# Nanobody mutations against a PhzF family protein

The target is a phenazine biosynthesis protein of the PhzF family, from Bacillota.

Target sequence: MSYYVIDAFTDTKFGGNPAGVVINENLDEEFMQKFAEEVRFSETAFIKKIDSKNFDIKFFTPTAYVELCGHATIASFQALFDSGAIEDNNTYFMKTLAGTLAVEVN

Starting nanobody, numbered sequentially along the chain: QVQLVESGGGLVRPGGSLRLSCAASGSTDGIFAMGWYRQAPGKQRELVARIFTNGIREYADSVKGRFTISRDNAKNAVYLQMNSLKPEDTAVYYCNAEQYGYGYRSYWGQGTQVTVSS

In silico complex, binder last:
């Protein structure tokens, strides 16, 4: 299980809003919600790699499972990039509660 | 304290094109994402396309390859080029901006109607 803390807003004064990113295949949603509650980031993303181009992503606040989250979206892609799971100049597909999104990484 | 103004909607025949524009004004520091959502009658509002300051672009699967989102950072403006339009693209299109500063904020425009009909 890989866990990342990503602060995508390093250009703002006094830091940003870090998000948790968990890359794991074996967590149920009850655990995901409790984990998000305990770490207390604004959002936490849980990513499951389906294959080289396809990922399942779930977003949680400390209190709720949410459809989309811009802050945690940036953090998720940064963590995937840092781990080597994605590369620049590629298109990936993210299954979310809001549907499947085609994501272009430049 | 961010105001979003959309333009470029209208009536177009199937297969046609439109270009939507959205300009952000006011306290725009900290905007990290801008994009477009749409809502057809009787349906939930859905993400169409979103562009992030780090260059990542997201598209709903139904518009991938037909729609292109772009951003002019100097103008705090986002554009949606919509090609090969279909009747199912008919909706009110809303500009959205997401901002982080003293906390997270999300702002919405008033919407612009796009109608695709023969």
């Amino acid at each position: 299980m890989s866990y990342y803390v990503i602060d995508a807003f390093t250009d703002t004064k006094f830091g940003g809003n870090p998000a948790g990113v968990v890359i794991n295949e074996n967590l149920d949603e009850e655990f995901m919600q409790k984990f998000a509650e305990e770490v207390r980031f604004s959002e936490t993303a849980f990513i499951k790699k389906i294959d080289s181009k396809n990922f399942d992503i779930k977003f949680f606040t400390p209190t709720a499972y949410v459809e989309l989250c811009g802050h945690a979206t940036i953090a998720s892609f940064q963590a995937l990039f840092d781990s080597g799971a994605i590369e620049d100049n590629n298109t990936y597909f993210m299954k979310t509660l809001a549907g499947t999104l085609a994501v272009e990484v430049n | 304290q961010v105001q979003l103004v959309e333009s470029g909607g209208g009536l177009v025949r199937p297969g046609g094109s439109l270009r939507l524009s959205c300009a952000a004004s006011g306290s725009t520091d900290g905007i990290f994402a801008m994009g477009w959502y749409r809502q057809a009658p009787g349906k939930q509002r859905e993400l169409v396309a979103r562009i992030f300051t780090n260059g990542i672009r997201e598209y709903a699967d139904s518009v991938k390859g037909r729609f292109t989102i772009s951003r002019d950072n100097a103008k705090n403006a986002v554009y949606l080029q919509m090609n090969s339009l279909k009747p199912e693209d008919t909706a009110v299109y809303y500009c959205n901006a997401e901002q982080y500063g003293y906390g997270y904020r999300s702002y919405w425009g008033q919407g612009t109607q796009v109608t695709v009909s023969s």

All structures and binding outcomes here are computational predictions, and none has been measured.

## CDR2 and CDR3

What do I56M and Y104I do? Binder I56 in CDR2 rests against target F77, while Y104 in CDR3 has no stable contact.

Result: The modelled interface improves, making this mutant the running best. M56 reaches target T73, I74 and V103 as well as F77, and I104 meets target H71. Both probably bury more nonpolar surface, though neither is tested alone.

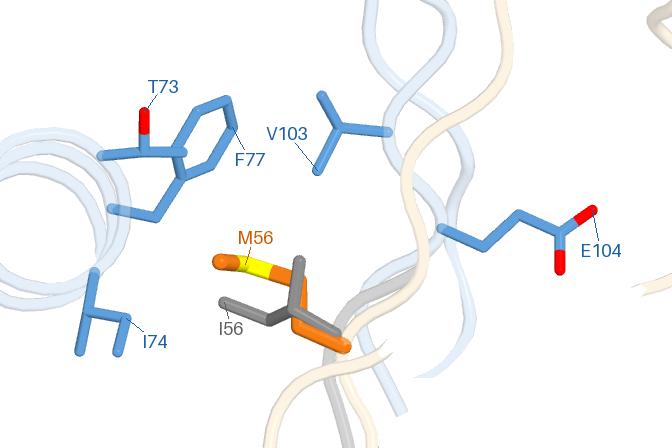
I56M beside target T73, I74, F77 and V103, with the old side chain gray, the new one orange and target residues blue. The close-ups each come from a single predicted structure, whose polar contacts are dashed; some don't hold up in repeat predictions, and the text doesn't count them.

How do R50H and R57K fare in CDR2? Binder R50 grazes target C69, G70 and T73, and R57 forms a backbone hydrogen bond with target E104.

Result: Predicted affinity is about the same, and neither mutation is kept. H50 makes no lasting contact, while K57 retains the bond, which needs no particular side chain.

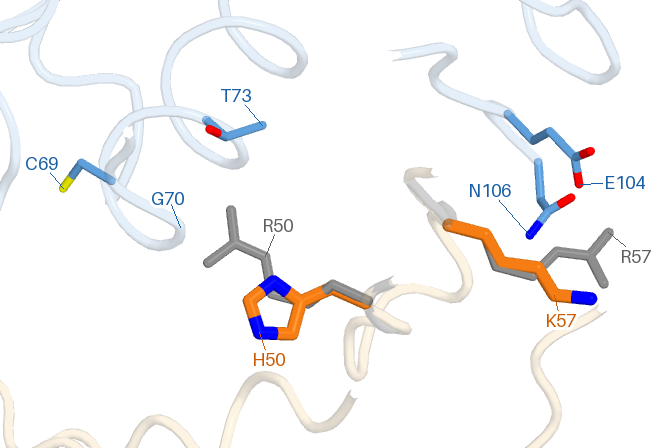
R57K and R50H near target C69, G70, T73 and E104.

What follows from F52G with Y100T? Binder F52 lies against target G70, T73 and I74, and Y100 against target F9, N17 and H71.

Result: The mutant scores far below the running best. It cannot be placed on the target with confidence, so its contacts are unknown. Removing two aromatic rings plausibly strips away too much packing.

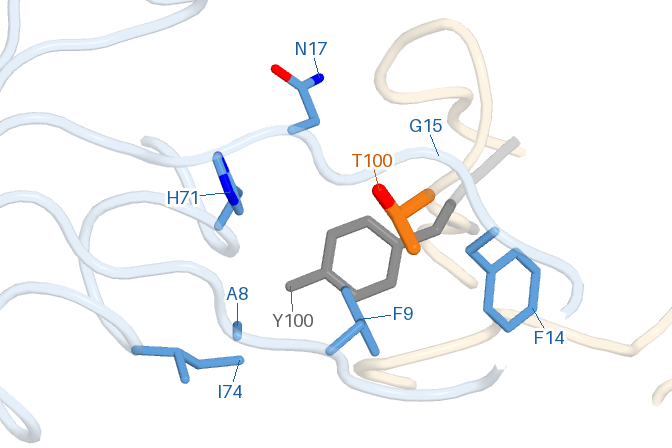
Y100T near target F9, N17 and H71.

And E58L with Y100M? Binder E58 only brushes target T73, M94 and L101 to V103, while Y100 sits against target F9, N17 and H71.

Result: This pair is superior by the score and joins the running best. L58 packs against target T73, M94 and V103, and M100 keeps the tyrosine's partners, though binder L47 and D61 each lose a contact. Leucine likely suits this largely nonpolar patch better than a charged glutamate, but the credit may be shared.

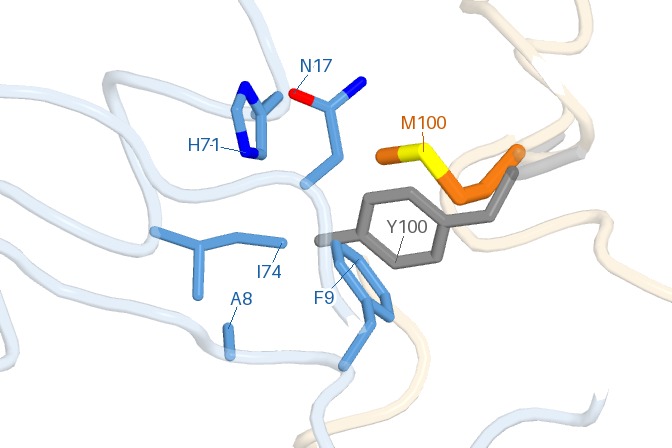
Y100M beside target F9, N17 and H71.

## Around target G70 to I74

What happens with F32Y, G101L and G103E? Binder F32 in CDR1 contacts target F9, G70, H71 and I74. In CDR3, G101 skims target F14 and G103 skims target N17.

Result: The score hardly moves, so the running best stands. Y32 keeps the same partners, L101 leans on target F14, and E103 finds no regular partner. The added contact brings no evident gain.

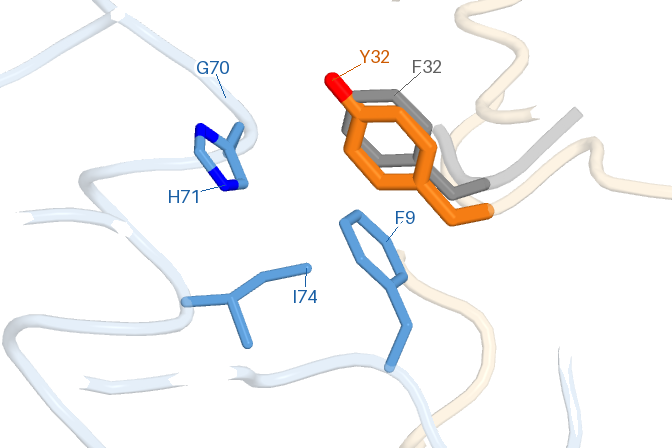
F32Y among target F9, G70, H71 and I74.

How does the design respond to F52Y and Y59G? Binder F52 covers target G70, T73 and I74. Y59 packs against target E104 and shares a backbone hydrogen bond with target A102.

Result: Predicted affinity is lower. Y52 keeps its contacts and G59 its backbone bond, but the packing on target E104 disappears. Binder K64 also loses target A102 and its salt bridge to target E104. The ring at 59 may support that cluster, although a cost from Y52 cannot be excluded.

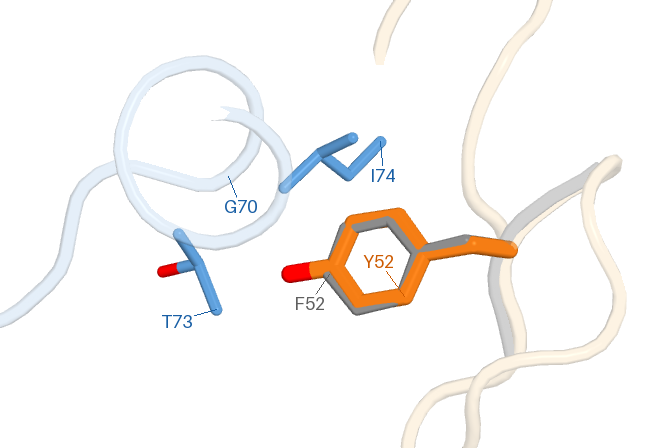
F52Y beside target G70, T73 and I74.

What about F32Y and G101L without G103E? Binder F32 touches target F9, G70, H71 and I74, and G101 lies at the edge of target F14.

Result: The pair is predicted to be tolerated, without displacing the running best. Y32 preserves the ring's packing. L101 has no persistent contact this time, suggesting that target F14 offers it little hold.

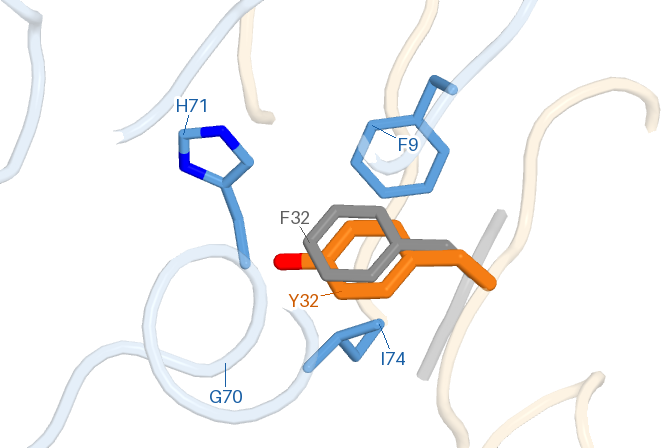
F32Y with target F9, G70, H71 and I74.

What if F32Y comes with S106E? Binder F32 has the same four neighbours, while S106 in CDR3 has no consistent target contact.

Result: The mutant scores level with the running best and is set aside. Y32 adds a hydrogen bond to the backbone of target H71, and E106 remains unengaged. The bond may only repay the cost of taking a hydroxyl out of water.

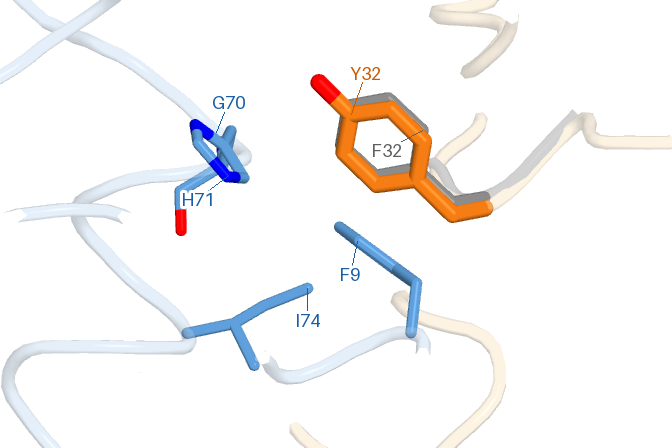
F32Y next to target H71, F9, G70 and I74.

## The target's helix, strands and loops

What is the effect of M56L, L58Q and M100Y? Binder M56 contacts target T73, I74, F77 and V103. L58 contacts target T73, M94 and V103, and M100 contacts target F9, N17 and H71.

Result: The modelled interface deteriorates. L56 holds only target F77 and V105, and Q58 makes just glancing contacts. Y100 gives up target H71 but hydrogen-bonds to the backbone of target G15 and G16. Those bonds apparently cannot offset the thinner nonpolar packing.

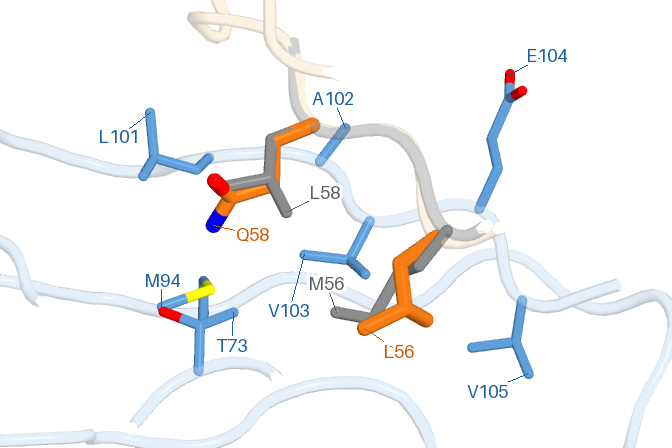
M56L and L58Q near target T73, M94, V103 and V105.

How do F32Y, A33G and G103E work together? Binder F32 rests on target F9, G70, H71 and I74. A33 has no stable contact, and G103 just brushes target N17.

Result: The combination is predicted to be advantageous, and all three mutations enter the running best. Y32 again bonds to the backbone of target H71, while G33 and E103 have no steady partners and binder F52 loses target T73. Since F32Y and G103E appeared in neutral mutants, G33 may help by letting CDR1 settle differently, but the contacts do not explain the gain.

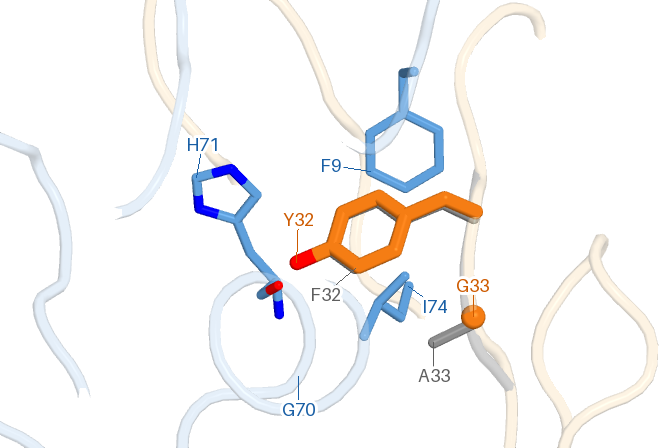
F32Y and A33G near target F9, G70, H71 and I74.

What comes of D29Y with the reversion Y32F? Binder D29 in CDR1 forms a salt bridge with target K13. Y32 packs among target F9, G70, H71 and I74, bonding to the H71 backbone.

Result: Predicted affinity is essentially unchanged, and the running best remains. Y29 merely grazes target D11, T12 and K13, while F32 keeps the packing without the hydrogen bond. Neither polar interaction seems essential.

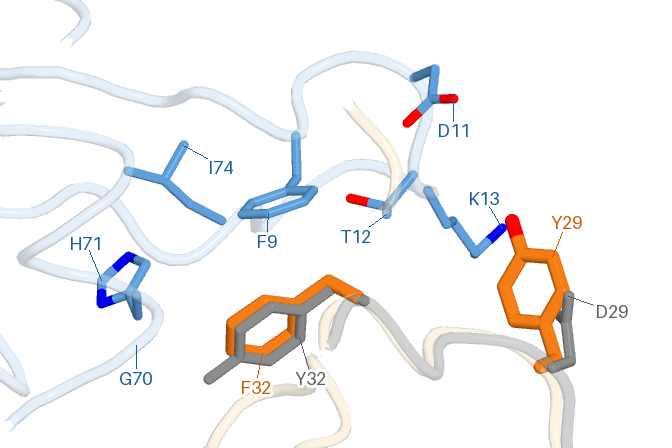
Y32F and D29Y near target F9, K13 and H71.

Where do F52P and M100Y lead? Binder F52 now sits on target G70 and I74, and M100 on target F9, N17 and H71.

Result: The mutant is far inferior by the score. P52 scarcely reaches its partners, and Y100 trades target H71 for a hydrogen bond to the backbone of target N17. Binder Y32 and M56 also lose helix contacts. Proline is the likelier culprit, since it removes an aromatic ring and constrains the backbone, but it is not tested alone.

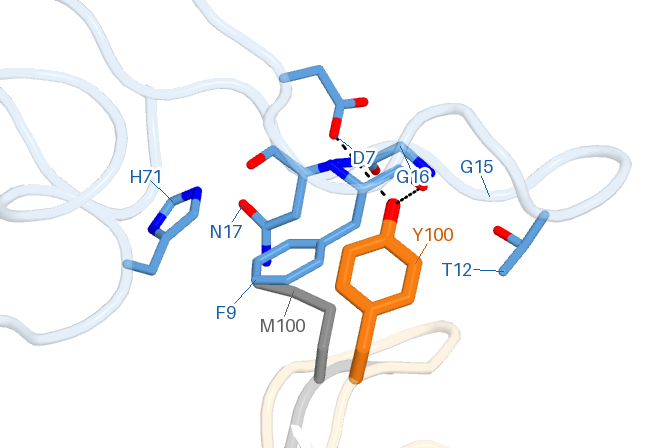
M100Y beside target F9, N17 and H71.

## Target F9 and H71

What do G30D, Y32S and E98Y change? Binder G30 lightly touches target F14, and E98 lightly touches target G70 and H71. Y32 spans target F9, G70, H71 and I74.

Result: Predicted affinity is much lower. D30 has no stable contact and S32 retains only target F9. Y98 packs against target G70 and H71 and hydrogen-bonds to target E43, while binder I104 loses H71. A ring at 98 apparently cannot replace the one at 32.

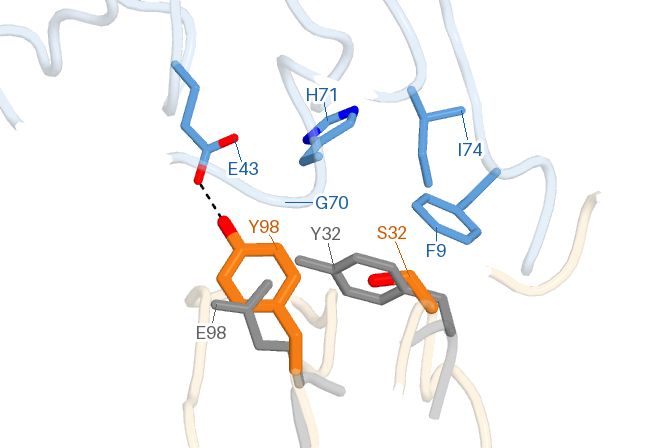
Y32S and E98Y near target F9, E43, G70 and H71.

How about Y32K, R57Y and I104L? Binder Y32 links target F9 to the helix at G70, H71 and I74. R57 pairs its backbone with target E104, and binder I104 touches target H71.

Result: The set is predicted to be severely damaging. K32 keeps target F9 and gains a salt bridge to target D11, but leaves the helix. Y57 keeps the backbone bond and adds packing on target E104, and L104 still touches target H71. Lost aromatic packing at 32 is the probable cause.

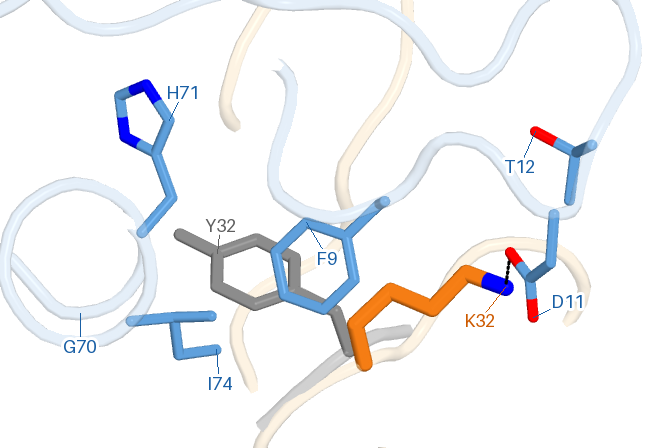
Y32K near target F9, D11 and H71.

## The target's strand around A102

What happens with Y59N and I104F? Binder Y59 bonds to the backbone of target A102 and lies against target E104, while binder I104 contacts target H71.

Result: The mutant scores below the running best. N59 keeps the backbone bond and hydrogen-bonds to target E104, yet binder K64 loses its packing and salt bridge, as it did with G59. F104 has no steady contact, like the original tyrosine. Either loss could account for the decline.

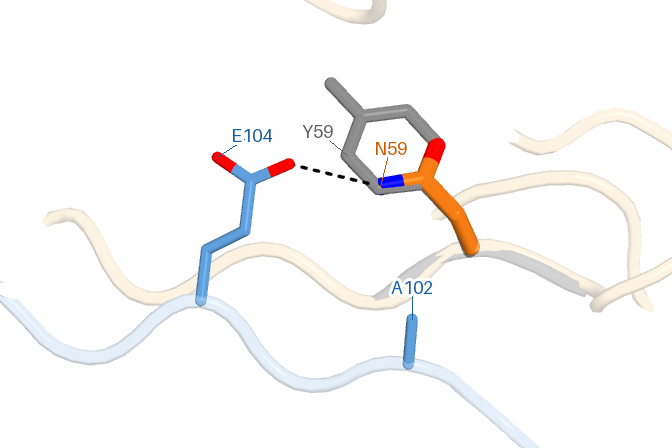
Y59N beside target A102 and E104.

And L58G with G101D? Binder L58 nestles against target T73, M94 and V103, while G101 only skirts target F14 and N17.

Result: The score falls far below that of the running best, and no reliable binding arrangement emerges. Glycine probably leaves the nonpolar patch uncovered and loosens the binder's strand, though D101 may contribute.

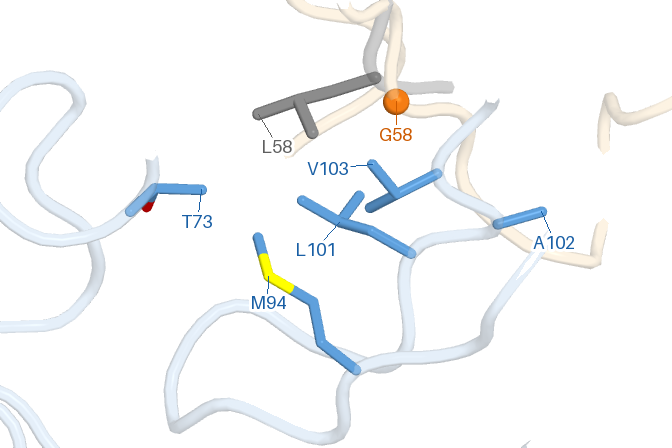
L58G near target T73, M94 and V103.

What is the outcome of Y32H, R57Q and I104H? Binder Y32 contacts target F9, G70, H71 and I74, R57 bonds to the backbone of target E104, and binder I104 meets target H71.

Result: Predicted affinity drops. H32 loses target I74 and the hydrogen bond, and H104 only brushes target E43. Q57 preserves its backbone bond, but binder D61 loses its own with target T100. Histidine may be too polar for the packing at 32 and 104.

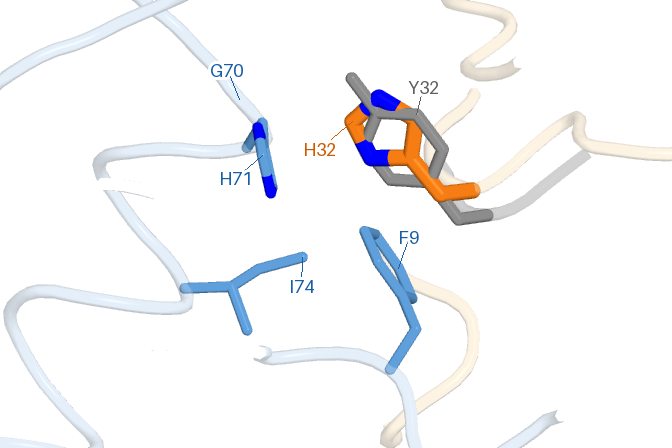
Y32H among target F9, G70, H71 and I74.

How do L58Q and G101L compare with the running best? Binder L58 covers target T73, M94 and V103, and G101 barely reaches target F14 and N17.

Result: They are inferior by the score. Q58 touches the patch only loosely, much as glutamate did, while L101 packs against target F14. Because G101L was tolerated in earlier mutants, the polar side chain at 58 is the likely cause.

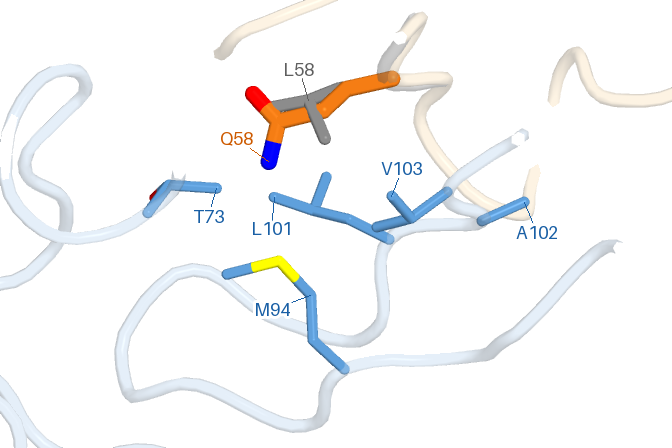
L58Q near target T73, M94 and V103.

## What the predictions favor

The overall best carries F32Y, A33G, I56M, E58L, Y100M, G103E and Y104I. It scores far above the start, with moderate confidence in its modelled interface.

Final sequence: QVQLVESGGGLVRPGGSLRLSCAASGSTDGIYGMGWYRQAPGKQRELVARIFTNGMRLYADSVKGRFTISRDNAKNAVYLQMNSLKPEDTAVYYCNAEQMGYEIRSYWGQGTQVTVSS

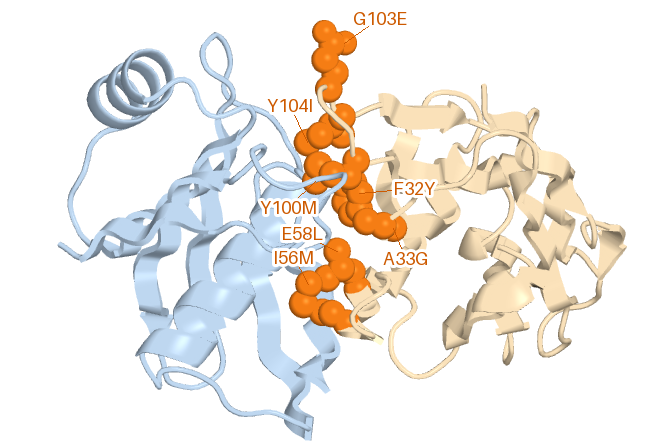
The final complex, with the target pale blue, the binder pale orange and side chains that differ from the start as orange spheres.

The predictions favor nonpolar coverage of the target's G70 to F77 helix and its neighbours. That means tyrosine or phenylalanine at binder 32, phenylalanine at 52, methionine at 56 and leucine at 58. In CDR3, methionine at 100 and an aliphatic residue at 104 sit against target H71.

Binder 57, 59 and 61 pair their backbones with target E104, A102 and T100. That bond survives every substitution tried at 57, whereas tyrosine at 59 appears to support the salt bridge from binder K64.

Mutants fare worse with serine, lysine or histidine at 32, glycine or proline at 52, glycine or glutamine at 58, or a small residue at 59. These all came with other mutations, so individual blame is inferred. Above all, the predictions advise against trading nonpolar packing for an extra hydrogen bond or salt bridge.